The target is the CRISPR-associated endonuclease Cas2 from Pseudoalteromonas: MPHHYVICYDTSCNKRRYYIDKVLAGFGERIQLSVYECCLTQSQFTLLRNQLRHVISNDDILNYYPICCHCKVRRHGVAKAQVYDPQHFEIL

The starting design was a 94-residue minibinder: QLIIPSDSAEARRRALARFLRDEFRDFIRDFLRDPGGRNIVGVFVEARDEDGNPVSLLLIFEKDPDDPNALTVLVVAHNPAPLEIERFLFNIRV

This is the structural model for those sequences.
Amino acid sequence: MPHHYVICYDTSCNKRRYYIDKVLAGFGERIQLSVYECCLTQSQFTLLRNQLRHVISNDDILNYYPICCHCKVRRHGVAKAQVYDPQHFEIL
Amino acid sequence: QLIIPSDSAEARRRALARFLRDEFRDFIRDFLRDPGGRNIVGVFVEARDEDGNPVSLLLIFEKDPDDPNALTVLVVAHNPAPLEIERFLFNIRV
């Protein structure tokens, strides 16, 4: 039974960033620079974790946020970032 | 205490924007001004809807590598009844 995950990472190495993105793109979609949304079964999650273990270092951060199973997802946001006055916010 | 409006996605977005501005201003300043710190951080927030039902929020703050005064915030709102996820993306400059 698949779960929705939000997965984020922090790496100081551009080479590792490239490989982390390559792995994650095989399982889900990028929604921020270092954030992916994935719909994963338990076996897919285990495979993803194993693949990421081969590309990250001990200094990297990798967080998996399990959200829900069977959830309807409503997405609100921009395809491209826009810059606004700090006193005002807008979602596109 | 954050109350998530039930009117519309736009009303929810505006409430979230006000919440971020009012409650996370110092955090955002400190996050952007920490050059040795992390570039991405997640924060959980418990909110409620207008009926008092719990709404879990995951906030993911990510620095803009091209602008030291800017960041993005992903808000993932999880309503366990009726098992829906809403996600909002904010671009913030300081």
């Amino acid at each position: 039974m698949p779960h929705h995950y939000v997965i984020c990472y922090d790496t100081s190495c551009n080479k590792r960033r490239y490989y982390i993105d390559k792995v994650l793109a095989g399982f889900g979609e990028r929604i921020q620079l270092s954030v992916y949304e994935c719909c994963l079964t338990q076996s897919q999650f285990t495979l993803l974790r194993n693949q990421l273990r081969h590309v990250i270092s001990n200094d990297d951060i990798l967080n998996y946020y399990p959200i829900c199973c069977h959830c309807k997802v409503r997405r609100h946001g921009v395809a491209k970032a826009q810059v606004y006055d700090p006193q005002h916010f807008e979602i596109l | 205490q954050l109350i998530i409006p039930s009117d519309s996605a736009e009303a929810r977005r505006r409430a979230l924007a006000r919440f971020l501005r009012d409650e996370f201003r110092d955090f955002i300043r400190d996050f952007l001004r920490d050059p040795g710190g992390r570039n991405i951080v997640g924060v959980f927030v418990e909110a409620r809807d207008e009926d008092g039902n719990p709404v879990s929020l995951l906030l993911i703050f990510e620095k803009d590598p091209d602008d030291p005064n800017a960041l993005t915030v992903l808000v993932v709102a999880h309503n366990p009844a009726p098992l829906e996820i809403e996600r909002f993306l904010f671009n913030i400059r300081v």

Every structure and binding effect described here was computed, not measured.

## Mutant 1: a loop and two strands

Swapping in R38E, V76M and L83F yielded a binder predicted to grip the target far less firmly than its parent, the starting design. The binder's loop residue R38 had rested on target I61, while V76 and L83 made only glancing contacts. The mutant could not be placed reliably on the target, so the cause stayed unclear.

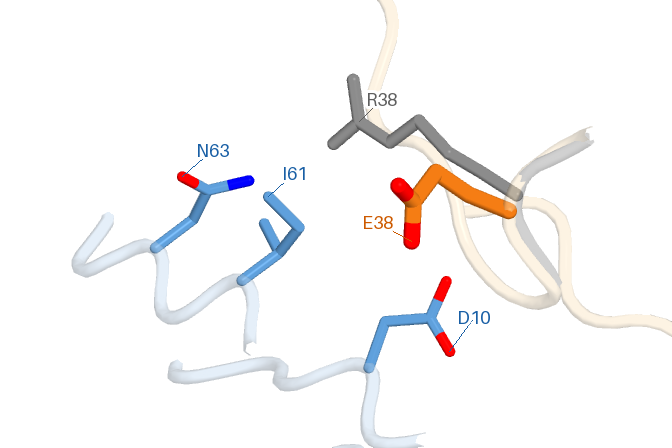
R38E overlaid on the parent's pose, with the old side chain gray, the new one orange, and target D10, I61 and N63 blue. These views use one predicted model apiece and draw its polar contacts as dashes; a bond that most other predictions lack is treated as absent in the text.

## Mutant 2: the first and fourth strands

The binder bearing G42V, I85V and N91D was predicted to engage the target more tightly than the parent. V42 packed against target Y65, which glycine had only grazed, and D91 settled against target K80. V85 lost contact with target H4 but kept its backbone hydrogen bonds to K72 and R74. Covering the tyrosine or placing an acid near the lysine may have helped. All three swaps were carried forward.

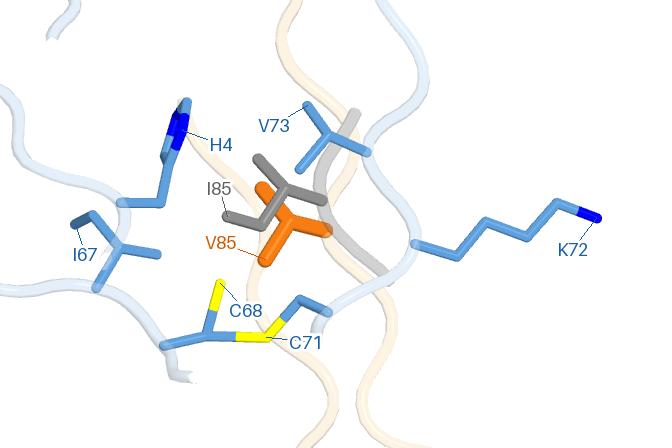
I85V among target H4, I67, C68, C71, K72 and V73.

## Mutant 3: two hydrophobic swaps

The V76M and F90I variant was expected to bind less tightly than the parent. The longer M76 reached target V6 as well as I67, while binder position 90 had no lasting partner before or after. Two hydrogen bonds to target Q32 disappeared, perhaps outweighing the extra packing.

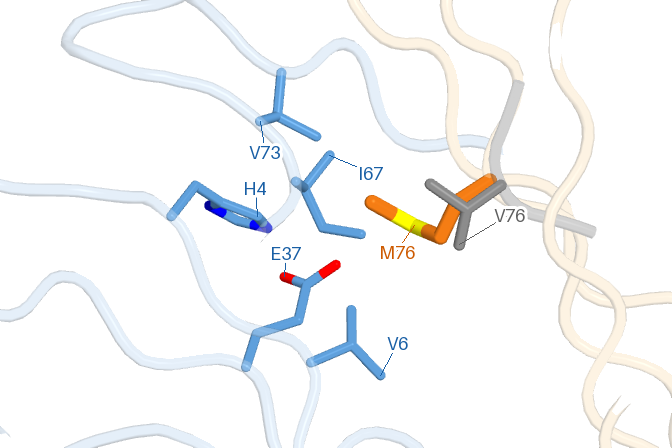
V76M near target H4, V6, E37, I67 and V73.

## Mutant 4: a lysine and two aromatics

R13K, K63F and F90W gave a binder with a much weaker modelled grip than the parent's. R13, on the helix, had only brushed target H76, K63 had skimmed target L33, and F90 had no stable contact. No dependable complex emerged, and those sparse contacts do not explain why.

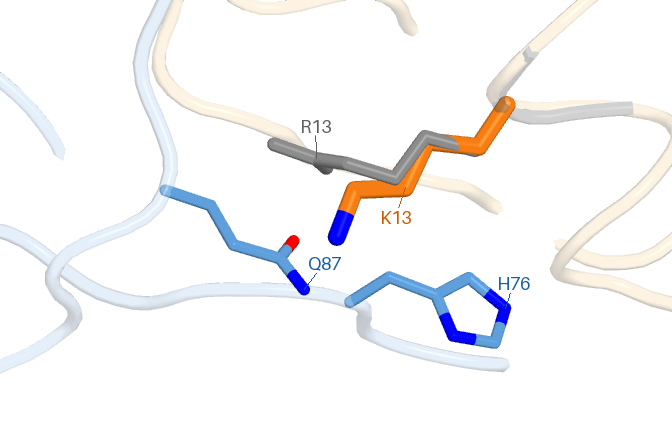
R13K overlaid on the parent's pose, with target H76 and Q87.

## Mutant 5: the helix and two strands

With R25E, F44L and L89F, the binder was predicted to engage less tightly than the parent. E25 found target F89, but L44 gave up target Y65. On the fourth strand, the new ring at binder position 89 lay against target I31 and R75, abandoning V78 and A79. Leucine may fit that spot better, though no swap was tested alone.

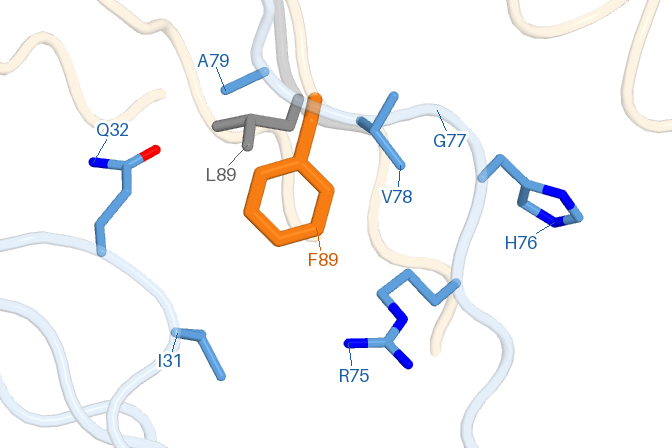
L89F with target I31, Q32, R75, H76, V78 and A79.

## Mutant 6: positions 42, 64 and 88

The V42F, D64L and F88E variant was expected to bind far less tightly than the parent. F42 still met target Y65, E88 still met target H76, and L64 grazed target L33. However, the binder shifted, losing packing against target C8 and C68. One possibility is that position 42 had room for valine but not for a ring.

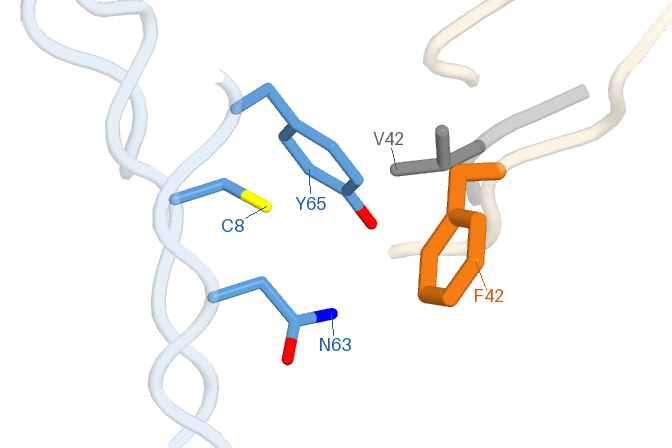
V42F beside target C8, N63 and Y65.

## Mutant 7: the helix and first strand

A17Q, R25Y and V42L produced a binder computed to hold the target far less firmly than the parent. Each swap added a target contact: Q17 with I91, Y25 with F89, and L42 with C8. Elsewhere, binder A9, V85 and D91 lost packing on target H76, V73 and K80, respectively. Extra bulk at position 42 may again have disturbed the fit.

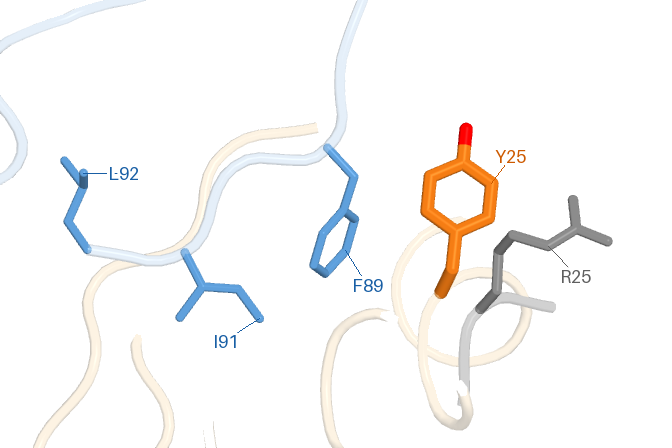
R25Y with target F89, I91 and L92.

## Mutant 8: two acids made neutral

The binder carrying E62Q and D91S was predicted to engage much less tightly than the parent. On the second strand, E62 had hydrogen-bonded to the backbone of target L33 and S34 and to the S34 side chain. Of those bonds, Q62 kept only the one to L33, whereas binder S91 still touched target K80. That points toward position 62, where a carboxylate offers two accepting oxygens and an amide only one.

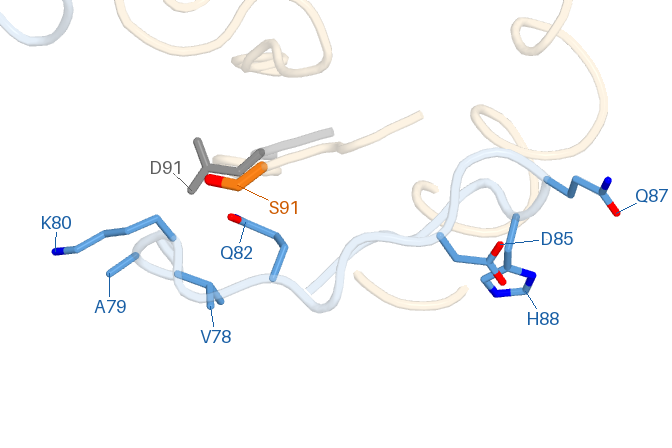
D91S near target V78, A79, K80 and Q82.

## Mutant 9: two helix swaps

The A9K and R25P variant was expected to bind more weakly than the parent. The small A9 had sat against target H76, a contact lysine did not keep. P25 had no lasting target contact, but proline can distort a helix. That may be why the binder moved and its E84 lost a salt bridge to target R74.

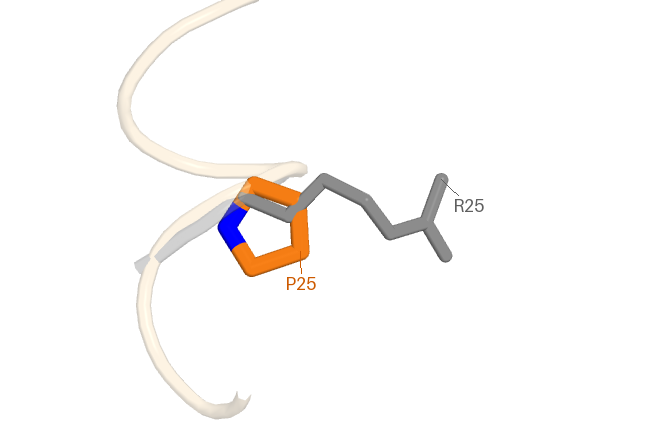
R25P with the parent overlaid on the new pose and no target residue near enough to draw.

## Mutant 10: the third and fourth strands

L74R, F88W and I92L yielded a far looser predicted grip than the parent's. All three sites had packed on the target: L74 on I31 and Q32, F88 on H76, and I92 on F89 and I91. Forcing a charge against target I31 could be costly, but without a trustworthy pose for the mutant, that is a guess.

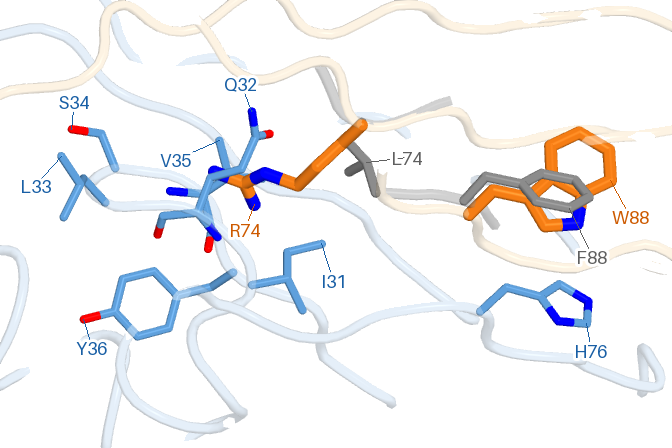
L74R and F88W overlaid on the parent's pose, with target I31, Q32, L33 and H76.

## Mutant 11: helix, loop and strand

The binder bearing R25L, P65F and I92Y was modelled as engaging less tightly than the parent. L25 gained target F89, and F65 reached target R17 while keeping L33. Y92, however, left target F89 and I91 and merely brushed Y84. Giving up that hydrophobic patch plausibly outweighed the gains.

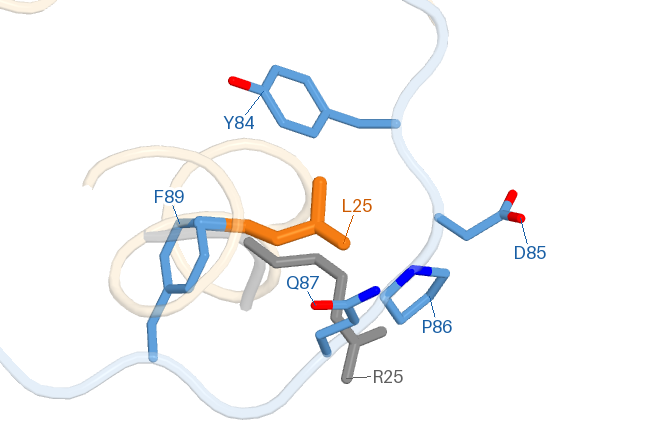
R25L with the parent overlaid on the new pose, near target Y84, P86 and F89.

## Mutant 12: along the fourth strand

The L83G and R87E variant was expected to bind more tightly than the parent. Binder R87 had formed a salt bridge with target E37 but sat close to the positive R75. E87 instead made a salt bridge with R75 and a hydrogen bond to target H4, keeping the backbone pairing. That trade seems to have been worth the like charge near E37, since binder position 83 touched only lightly either way. Both swaps joined the parent.

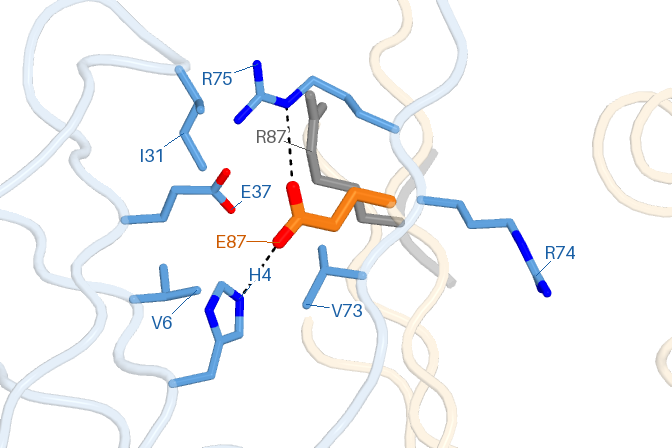
R87E among target H4, E37, V73, R74 and R75.

## Mutant 13: positions 40, 64 and 76

I40L, D64F and V76T made a binder predicted to grip less firmly than the new parent. L40 kept target C8 but lost D10, and its binder neighbour N39 also lost a hydrogen bond to D10. T76 still met target I67, and F64 found no steady partner. Isoleucine's shape may help seat the start of the first strand.

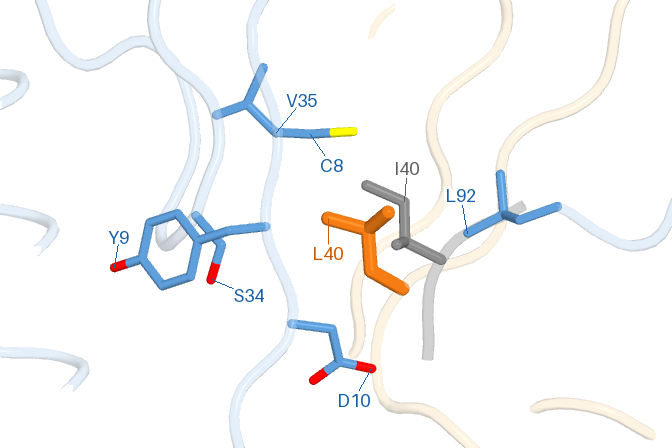
I40L beside target C8, D10, S34 and V35.

## Mutant 14: a glutamine and a serine

With F44Q and T72S, the binder was computed to engage about as tightly as the parent. S72 preserved threonine's hydroxyl and the hydrogen bond to target Q32. Binder F44 no longer had a stable contact, and Q44 only skimmed target Y65, so little appeared to be at stake. Neither swap was kept.

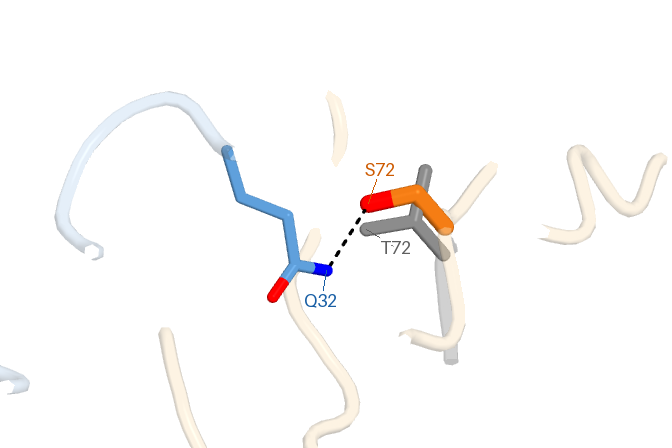
T72S next to target Q32.

## Mutant 15: the helix and fourth strand

The R21E, E87S and L89I variant was expected to bind less tightly than the parent. S87 kept its backbone bonds but lost the salt bridge to target R75 and the hydrogen bond to H4, consistent with glutamate being useful there. Binder I89 also traded target Q32 and A79 for V78, while E21 stayed on target F89.

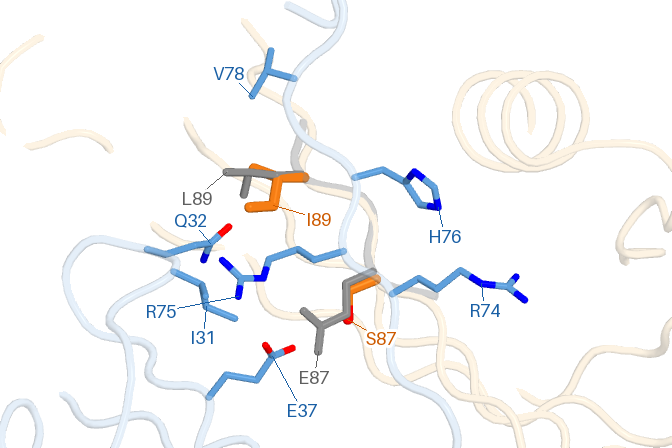
E87S and L89I with target Q32, R74, R75, H76 and V78.

## Mutant 16: a loop and the third strand

D64F and A77L yielded a binder predicted to hold on less firmly than the parent. Neither position had a lasting target contact before or after, so direct contacts offer no explanation. The effect may have been indirect, as binder H78 lost its hydrogen bond to the backbone of target I67.

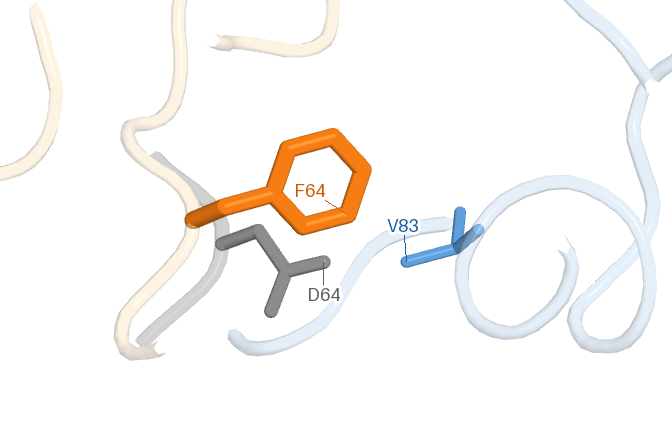
D64F with target V83.

## What this target wants

The best design was mutant 12, which carried G42V, L83G, I85V, R87E and N91D and was predicted to bind far better than the start.

Its sequence: QLIIPSDSAEARRRALARFLRDEFRDFIRDFLRDPGGRNIVVVFVEARDEDGNPVSLLLIFEKDPDDPNALTVLVVAHNPAPGEVEEFLFDIRV

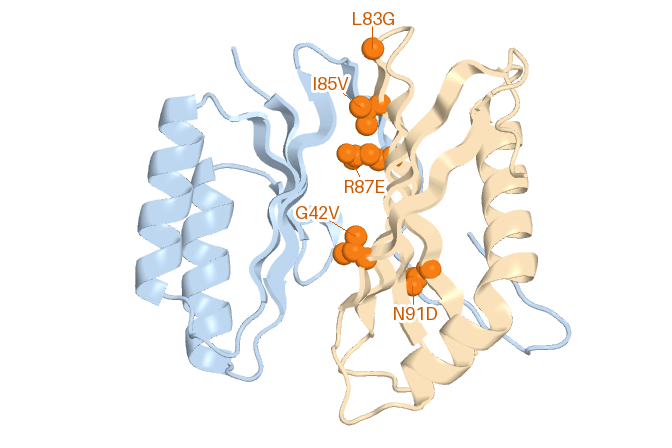
The final complex, with the target pale blue, the binder pale orange and the side chains that differ from the start as orange spheres.

The predictions favor a binder whose fourth strand pairs its backbone, at positions 85, 87 and 89, with target K72, R74 and H76. On that strand, the preferred combination had valine at 85, glutamate at 87 facing target R75, leucine at 89, and isoleucine at 92 against target F89 and I91.

Elsewhere, they favor isoleucine at binder position 40 against target C8 and D10, a compact valine at 42 on Y65, and a carboxylate at 62 for the L33 and S34 loop. A small hydroxyl side chain at 72 and leucine at 74 suited the area around target I31 and Q32.

Because the swaps came in groups, the warnings are tentative: avoid side chains larger than valine at 42, neutral ones at 62 or 87, a charge at 74, hydrophobic residues at 64 and proline in the helix. New helix contacts with target F89 repeatedly accompanied weaker predicted binding when established contacts were lost elsewhere.